# Antibody edits at the surface of a DUF7683 protein

The target is a DUF7683 domain-containing protein from Microcystis aeruginosa, possibly a single domain of it: MNNKIDNIELIRVLVWFNKDNDDYVGEYTLNILDINELKKIFNVTDSDEQMINCYPVFVEQASYLESLLNIEIDLEKYDYFVECYGNK

The starting binder is an antibody Fv: VH: EVQLVESGGALVQPGRSLRLSCAASGFNFGEANLHWVRQAPGKGLEWVSGIKRFSTGTGYADSVKGRFTISRDNAKNSLYLQVNSLRAEDTALYYCVKIYRSYYIALGDVDYDSYWGQGTLVTVSS VL: DIVMTQFPLSLPVTPGEPASISCRSSQSLVQSNGYNVLDWYLQKPGQSPQLLIYLASNRDSGVPDRFSGSGSGTDFTLKISRVEAEDVGVYYCMQVSATLTFGQGTRLEIK

A model of the two together, with the target as the first chain:
């Protein structure tokens, strides 16, 4: 995973919220991912080369993440997103 | 710079309809939760409707359910409120509101933004 | 539905003196991550509301450090350590969920 932009270390997380009341539920740090594969699954355009924007998790992304992270994703109960922030 | 510019407010008779618009710029529009909040003259703030980021859900205050419809066009960076069957109590300045919230376990921190437009005035008078 | 109650509703203050505004929620605002989803806004005369404090205690960028927020669960407080003339306006607390709910507002005036 490409974790740096101009001396800023990038941290990506899977975060999810209760669909009914939008309450925060949890997050999972994405430490071991191939960014090129992640960008392909999330249909990231060339304009976001480092995948720093927020991306929703739908059925296609959920199948990938469940296998990769060995977690259960329940799109009926929760809204999931992949988010990125700098850690320097 | 984040900008939210509302339009479409007017003086109308009861029972009529309007379409309020909010043109947004300066942020990644699709990832923002967006709301309409109104303020009647001399009164406090009242939530009207909200639409989640990536169009994943909508909500309405009981006072407007069935009459108002919120929508967003992420390609045009625009938020809309269709306001039907207007009543005198709908008279208010209508604000477009952006709320963004992100949490970080590793940093023990949060990224939170709240921005409001200038409002567009709807006056319902016979 | 969540009900937000502010007090006092009117707050005359002598310049340079402290001010305190309370906000009570009918339901706990604590999220599973420990954050309280409660914001404070200032609406100056003729202006849109401006964010002052988010998640109960975090100052927004550019907000002077004389403003501080505290509280958890159902009881929250906004404090101004030394009121200045530019602080005049109406202060609102707001809960943030899938909906937004505001307190009635507290009108702060210079005495």
């Amino acid at each position: 995973m490409n974790n740096k932009i101009d001396n800023i270390e990038l941290i990506r997380v899977l975060v999810w919220f209760n669909k009914d009341n939008d309450d925060y539920v949890g997050e999972y740090t994405l430490n071991i991912l191939d960014i090129n594969e992640l960008k392909k699954i999330f249909n990231v355009t060339d304009s976001d080369e480092q995948m720093i924007n927020c991306y929703p998790v739908f059925v296609e992304q959920a199948s990938y993440l469940e296998s990769l992270l060995n977690i259960e994703i329940d799109l009926e109960k929760y809204d999931y997103f992949v988010e990125c922030y700098g850690n320097k | 710079e984040v900008q939210l510019v509302e339009s479409g407010g007017a003086l109308v008779q009861p029972g009529r309809s309007l379409r309020l618009s909010c043109a947004a710029s300066g942020f990644n529009f699709g990832e923002a939760n967006l709301h309409w909040v109104r303020q009647a003259p001399g009164k406090g703030l009242e939530w009207v409707s909200g639409i989640k980021r990536f169009s994943t859900g909508t909500g309405y205050a009981d006072s407007v359910k069935g009459r108002f419809t919120i929508s967003r066009d992420n390609a045009k960076n625009s938020l809309y409120l269709q306001v039907n069957s207007l009543r005198a109590e709908d008279t208010a300045l209508y604000y477009c509101v952006k709320i963004y919230r992100s949490y970080y376990i590793a940093l023990g921190d949060v990224d939170y933004d709240s921005y409001w437009g200038q409002g567009t005035l709807v006056t319902v008078s016979s | 539905d969540i009900v937000m109650t502010q007090f006092p509703l009117s707050l005359p203050v002598t310049p340079g003196e402290p001010a305190s505004i309370s906000c009570r929620s009918s339901q706990s605002l604590v999220q599973s991550n420990g954050y309280n989803v409660l914001d404070w806004y200032l609406q100056k005369p003729g202006q849109s509301p401006q964010l002052l404090i988010y998640l109960a205690s975090n100052r927004d960028s550019g907000v002077p450090d004389r403003f501080s927020g505290s509280g958890s669960g159902t009881d929250f407080t906004l404090k101004i350590s030394r009121v200045e003339a530019e602080d005049v306006g109406v202060y609102y607390c707001m809960q943030v969920s899938a909906t937004l709910t505001f307190g009635q507002g507290t009108r702060l005036e210079i005495k």

## The site

The site spans strands and loops of the target. Aromatic residues F17, Y24, F81 and Y85 lie among acidic residues D22, D23, E27, D79 and E83, with C54 and P56 adding a nonpolar loop surface. The binder's heavy chain (HC) reaches the site through its CDR-H1, H2 and H3 loops, and its light chain (LC) through CDR-L1 and L3.

Numbering is sequential along each chain and follows no antibody scheme. Each candidate is made from, and compared with, the best design so far, called the working design. Nothing here is measured experimentally: structures and binding effects are both computational predictions.

## The heavy-chain loops and the target's aromatic surfaces

With HC F54→Y and HC T56→R, predicted binding deteriorates relative to the working design. In CDR-H2, HC F54 rests against target C54, P56 and F81, while HC T56 only grazes target D79. The candidate has no reliable modelled pose, so its contacts are unknown. A hydroxyl may suit this nonpolar patch poorly, but the long arginine could also be responsible.

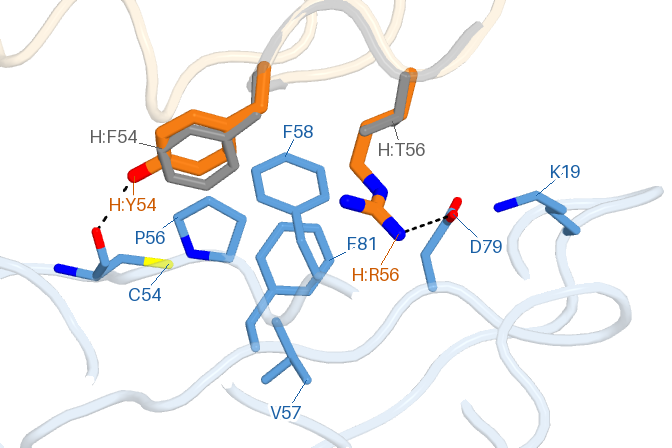
HC F54→Y and HC T56→R near target C54, P56, D79 and F81, with old side chains gray, new ones orange and target residues blue. Throughout, dashed lines are the polar contacts of just the one model drawn; some don't hold up in repeat predictions, and the text doesn't count them.

HC Y103→Q, HC L107→M and LC S97→D together mean likely worse binding. In CDR-H3, HC Q103 leaves target Y24 for F17, D22 and D23, and HC M107 keeps target Y85 while adding C84. LC D97 loses serine's faint contact with target N21 and D22, perhaps through charge repulsion. The HC I105 backbone hydrogen bond to target E27 and the LC N33 contact with target Y24 also disappear, and the new contacts apparently do not compensate.

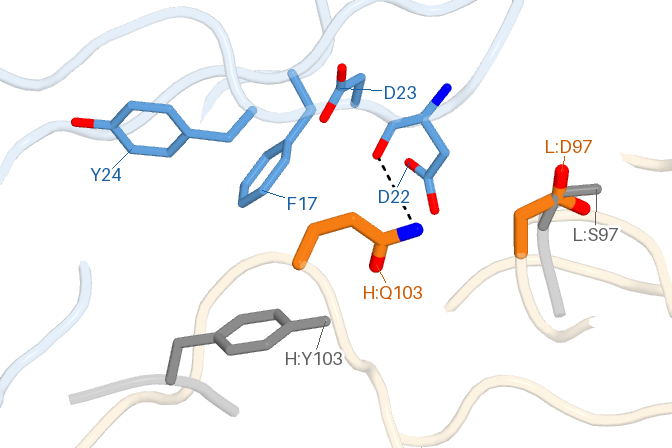
HC Y103→Q and LC S97→D near target F17, D22, D23 and Y24, with the old binder laid onto the new pose.

The complex bearing HC F54→L, HC Y104→Q and HC L107→I is likely looser than that of the working design. The edits remove the aromatic ring facing target C54, P56 and F81 and alter both CDR-H3 residues lying against target Y85. Loss of flat packing surface is a plausible cause, although the new pose is too uncertain to confirm it.

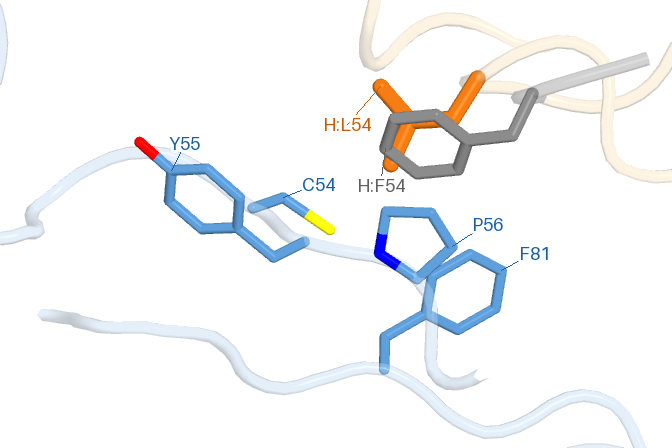
HC F54→L beside target C54, Y55, P56 and F81.

The next edits are HC R53→P and HC L107→F, and the predicted outcome is a decline in binding. Proline still meets target F81 but cannot form arginine's salt bridge to target E83. HC F107, though larger than leucine, only brushes target Y85. Hydrogen bonds to target E27 and V25 are lost elsewhere, so several losses may contribute.

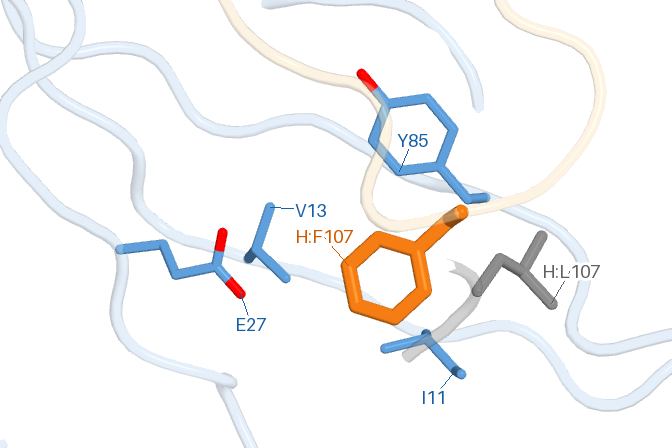
HC L107→F near target I11, V13, E27 and Y85, with the old binder laid onto the new pose.

With HC E31→K, HC F54→Y and LC S32→I, predicted binding deteriorates sharply. In the working design, HC E31 hydrogen-bonds to the backbone of target C54, and LC S32 to that of target Y24 and V25. The candidate reverses a charge, again adds a hydroxyl to the HC F54 ring and puts a branched side chain close to the target backbone. No dependable pose emerges to separate these effects.

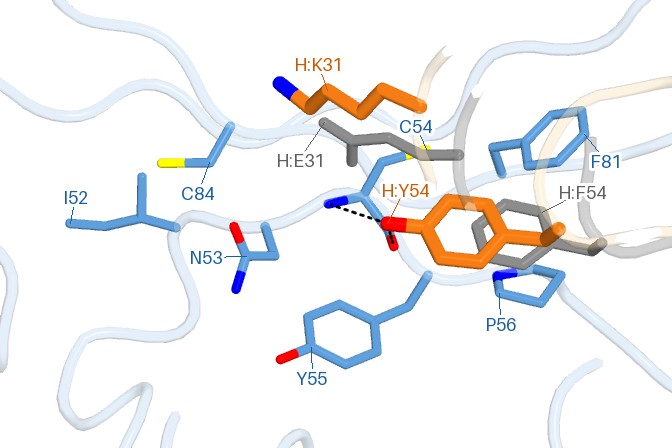
HC F54→Y and HC E31→K near target N53, C54, P56 and F81.

For HC R53→Y, HC S102→N and LC N33→Y, the result is likely worse binding. Beforehand, HC R53 pairs with target E83, HC S102 grazes the same glutamate and LC N33 lies against target Y24. The new contacts are unresolved, but tyrosine cannot supply the charge for the salt bridge, which may account for part of the decline.

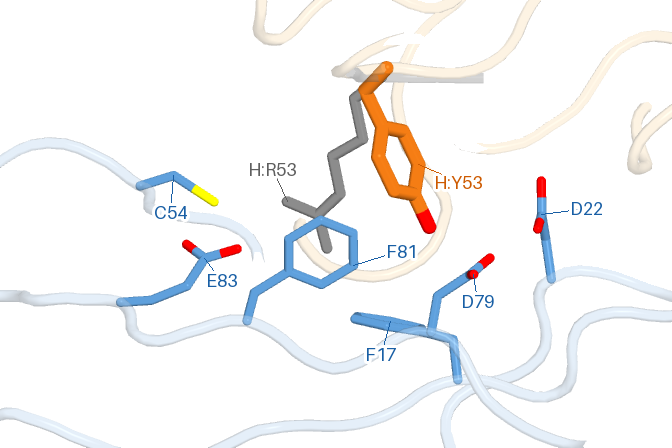
HC R53→Y near target F17, C54, F81 and E83.

## CDR-H3 and the light-chain edge

The complex bearing HC R101→Y and LC S97→T is likely about as tight as that of the working design, and neither edit is kept. HC Y101 loses arginine's hydrogen bond to the target D22 backbone and finds no lasting partner. LC T97 remains at the fringe of target N21 and D22, also grazing D23. The lost bond therefore seems dispensable in this setting.

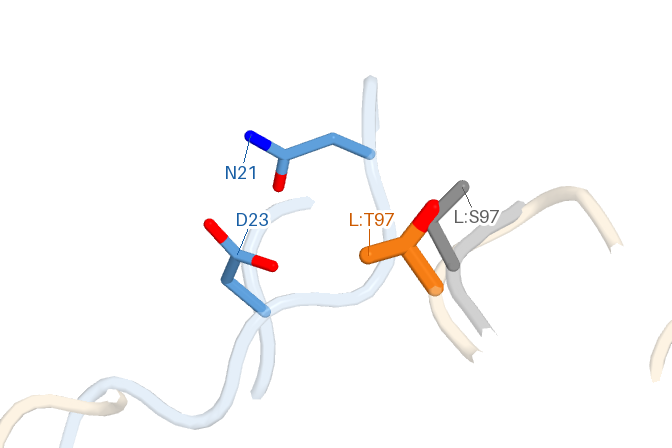
LC S97→T beside target N21 and D23.

The next edits are HC Y100→W and LC S32→A, and the predicted outcome is an improvement in binding. HC Y100 only skims target E83, whereas the larger tryptophan settles against target Y85. LC A32 exchanges serine's hydrogen bonds to the target backbone for packing against target Y24. Added nonpolar contact may outweigh those bonds, though neither edit is tested alone. Both enter the working design.

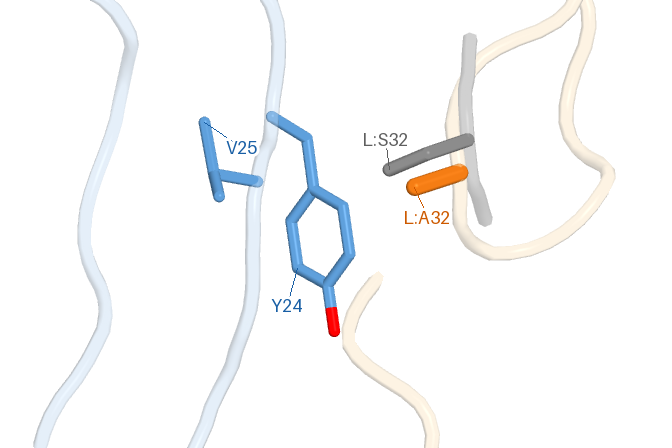
LC S32→A beside target Y24 and V25.

With HC A106→Y and HC L107→M, predicted binding deteriorates. HC Y106 reaches target I11 and N87 but loses alanine's backbone hydrogen bond to target E27. HC M107 moves from target I11 and Y85 to N87, and the unedited HC Y104 releases target F17 and E83. The extra bulk may shift the loop away from its earlier partners.

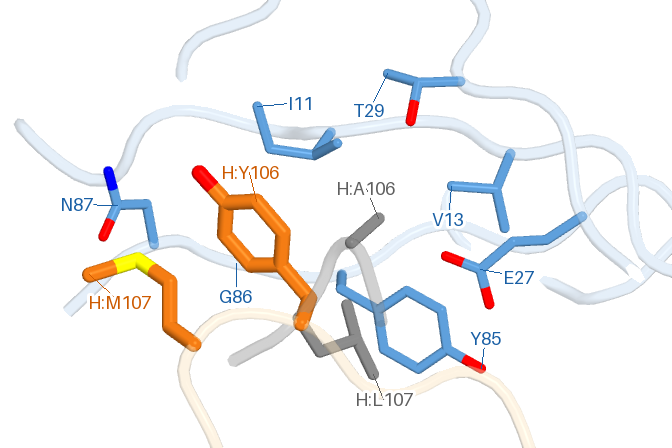
HC A106→Y and HC L107→M near target I11, E27, Y85 and N87.

## Around the target's acidic residues

HC E31→P, HC R53→K and HC I105→T give likely worse binding. Lysine preserves the contact with target F81 and the salt bridge to target E83. Proline stays against target C54 without the hydrogen bond, and threonine largely withdraws from target E27. HC Y104 also loses target V15, F17 and Y24, suggesting that the cost lies outside the retained charge pair.

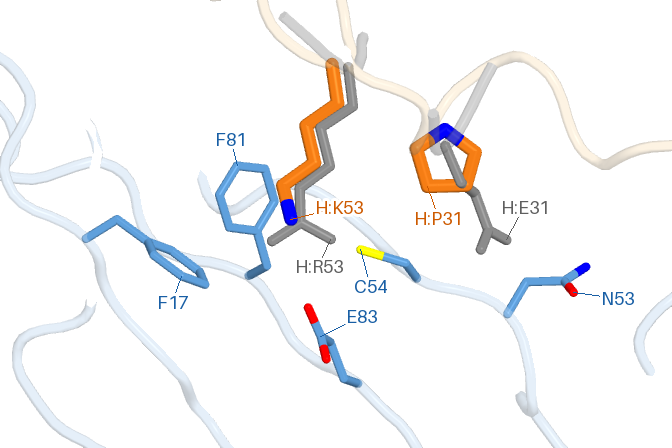
HC R53→K and HC E31→P near target N53, C54, F81 and E83.

The complex bearing HC R53→F and HC S102→Y is likely much looser than that of the working design. Phenylalanine removes the charge paired with target E83, while tyrosine replaces a small residue that now sits against target Y85. A lost salt bridge combined with crowding could explain the drop, but the candidate cannot be placed reliably.

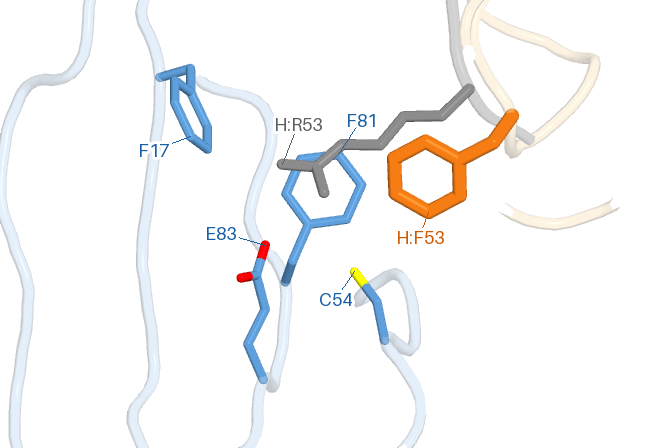
HC R53→F near target F17, C54, F81 and E83.

The next edits are HC N28→F, HC K52→R and HC L107→F, and the predicted outcome is a decline in binding. HC F28 makes fuller contact with target N53, and HC R52 reproduces lysine's interactions with target K19, D22 and D79. HC F107 loses leucine's hold on target I11 and Y85. This is the clearest local loss, and it echoes the earlier poor contact made by phenylalanine here.

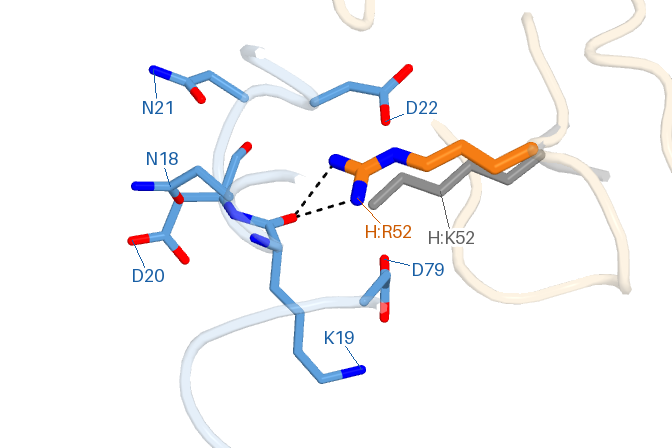
HC K52→R near target K19, D20, D22 and D79.

With HC R53→K, HC Y104→P and HC I105→T, predicted binding deteriorates. Lysine again keeps the salt bridge to target E83, and this time threonine hydrogen-bonds to target E27. HC Y104 spans target V15, F17, Y24, E83 and Y85, whereas proline reaches only Y85. The missing ring or proline's restricted backbone may be the cause.

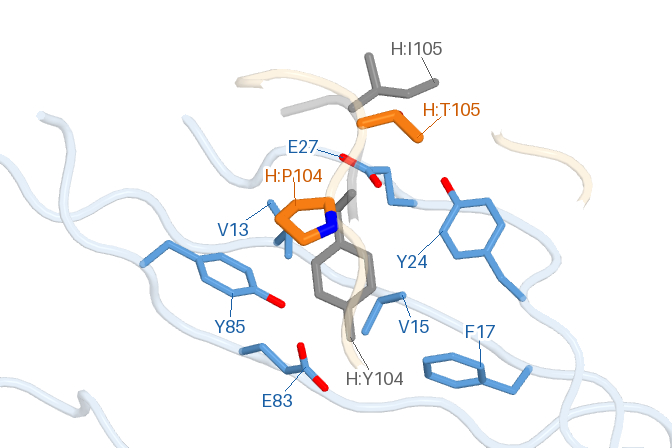
HC Y104→P and HC I105→T near target V15, F17, Y24, E27, E83 and Y85.

For HC N33→L and LC Q31→D, the result is likely far worse binding. HC N33 lies at the edge of target D22, while LC Q31 hydrogen-bonds to target D23 and the Y24 backbone. No trustworthy pose is available. Chemically, both edits remove side-chain hydrogen-bond donors beside an acidic loop, and aspartate may add repulsion.

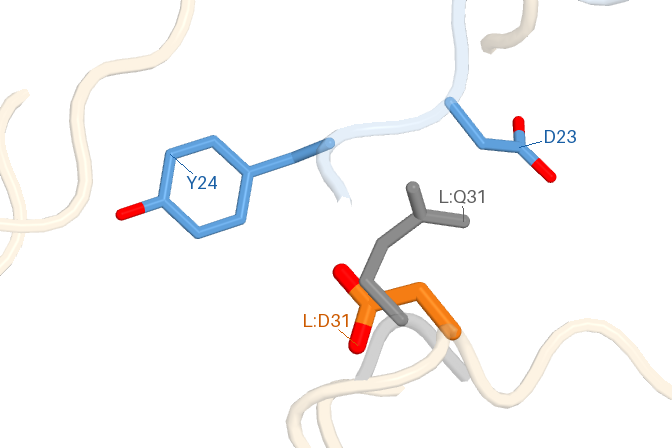
LC Q31→D beside target D23 and Y24.

## CDR-H2 and the middle of CDR-H3

The complex bearing HC K52→R and HC S102→V is likely tighter than that of the working design. Arginine keeps the salt bridge to target D79 and extends its hydrogen bonding from the target K19 backbone to that of D20. Valine trades serine's contact with target Y85 for F17 and Y24. HC Y104 releases those rings and hydrogen-bonds to target Y85, while HC W100 gains target F17. Since HC R52 also appears in an earlier, lower-ranked candidate, the benefit may depend on this repacking. Both edits are carried forward.

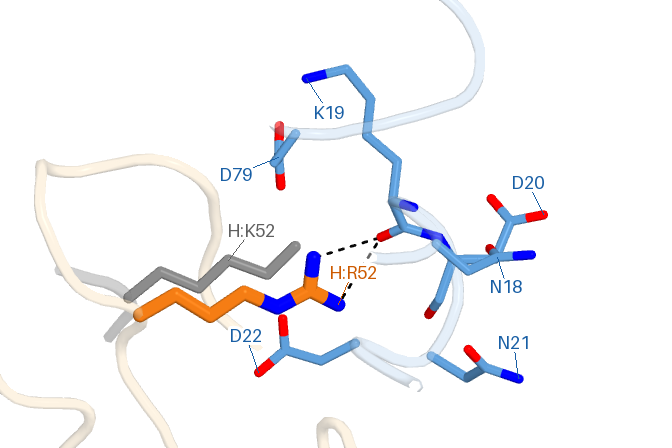
HC K52→R beside target K19, D20, N21, D22 and D79.

The next edits are HC F54→K, HC Y104→L and LC N33→M, and the predicted outcome is a steep decline in binding. Lysine brings a charge to the position facing target C54, P56 and F81. Leucine cannot make tyrosine's side-chain hydrogen bonds to target E83 and Y85, and methionine replaces a neighbor of target Y24. With the pose uncertain, these remain possible causes only.

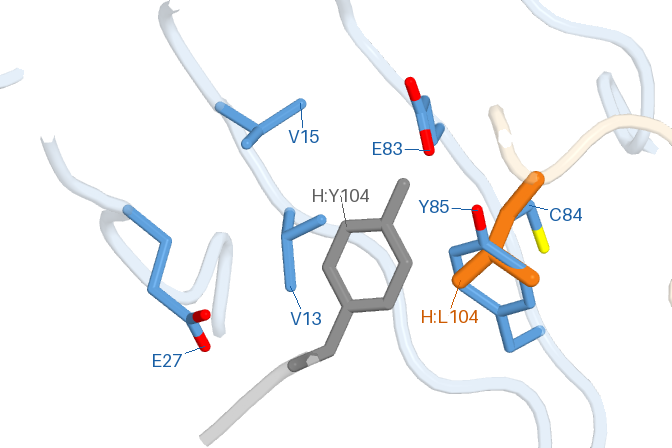
HC Y104→L near target V15, E83 and Y85, with the candidate laid onto the earlier design's pose.

With HC F54→D, HC L107→E and LC A98→S, predicted binding deteriorates greatly. Carboxylates replace the hydrophobic side chains facing target F81 and Y85, probably a poor exchange on an already acidic surface. LC A98 touches target N21 and shares a backbone hydrogen bond with it, which serine could in principle retain. The new contacts cannot be established.

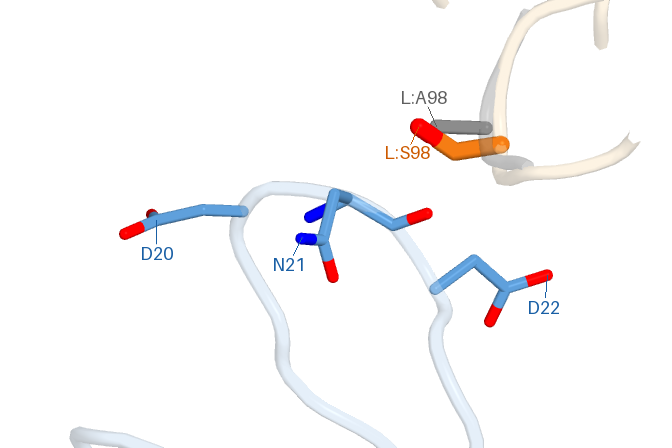
LC A98→S near target D20, N21 and D22, with the candidate laid onto the earlier design's pose.

HC R52→K, HC V102→K and HC Y104→H give likely better binding. The restored HC K52 keeps target K19 and D79 but releases D20 and D22. HC K102 leaves target F17 and Y24 to lie along E83 and hydrogen-bond to the C84 backbone. HC H104 keeps a ring against target Y85, without tyrosine's hydrogen bonds or its contact with target V15. Elsewhere, HC R101 gains a salt bridge to target D22 and HC Y103 gains target F17, while the loop's backbone bonds to target E27 disappear. Better charge complementarity may explain the gain, though no edit is isolated. All three are kept.

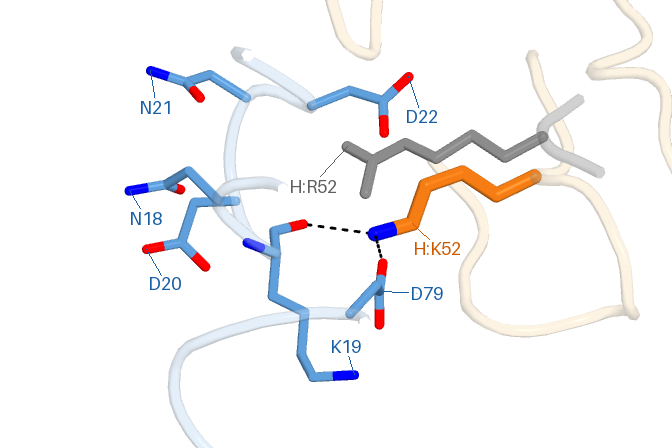
HC R52→K near target K19, D20, D22 and D79.

## The whole interface

The best design carries HC Y100→W, HC S102→K, HC Y104→H and LC S32→A. Its interface is modelled with confidence, and its predicted binding is far better than that of the starting binder.

Its sequence is: VH: EVQLVESGGALVQPGRSLRLSCAASGFNFGEANLHWVRQAPGKGLEWVSGIKRFSTGTGYADSVKGRFTISRDNAKNSLYLQVNSLRAEDTALYYCVKIWRKYHIALGDVDYDSYWGQGTLVTVSS VL: DIVMTQFPLSLPVTPGEPASISCRSSQSLVQANGYNVLDWYLQKPGQSPQLLIYLASNRDSGVPDRFSGSGSGTDFTLKISRVEAEDVGVYYCMQVSATLTFGQGTRLEIK

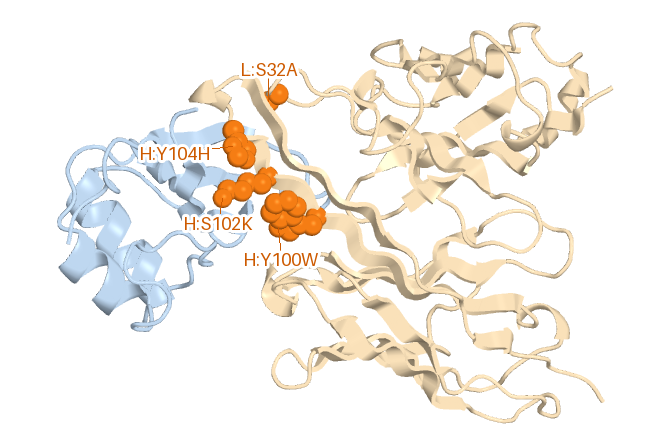
The final complex, with the target pale blue, the binder pale orange and side chains that differ from the start as orange spheres.

## What the target wants from a binder

Because every candidate combines edits, preferences at single positions are inferences. The predictions favor phenylalanine at HC 54 against target C54, P56 and F81, and leucine at HC 107 against target I11 and Y85. Every candidate replacing either fares worse. They also favor aromatic rings at HC 103, facing target F17 and Y24, and at HC 104, where tyrosine or histidine meets target Y85. Tryptophan at HC 100 and a small alanine at LC 32 are favored as a pair.

Around this packing, the predictions favor positive side chains near the target's acids: HC 52 at D79, HC 53 and HC 102 at E83, and, less critically, HC 101 at D22. The neutral amides of HC N33 and LC Q31 suit target D22 and D23, while HC E31 and LC A98 secure the target backbone at C54 and N21.

The predictions argue against new negative charges facing the site, charges in place of the hydrophobic anchors, and proline at contact positions. They also disfavor large rings at HC 102, 106 and 107, where more bulk does not bring better predicted binding.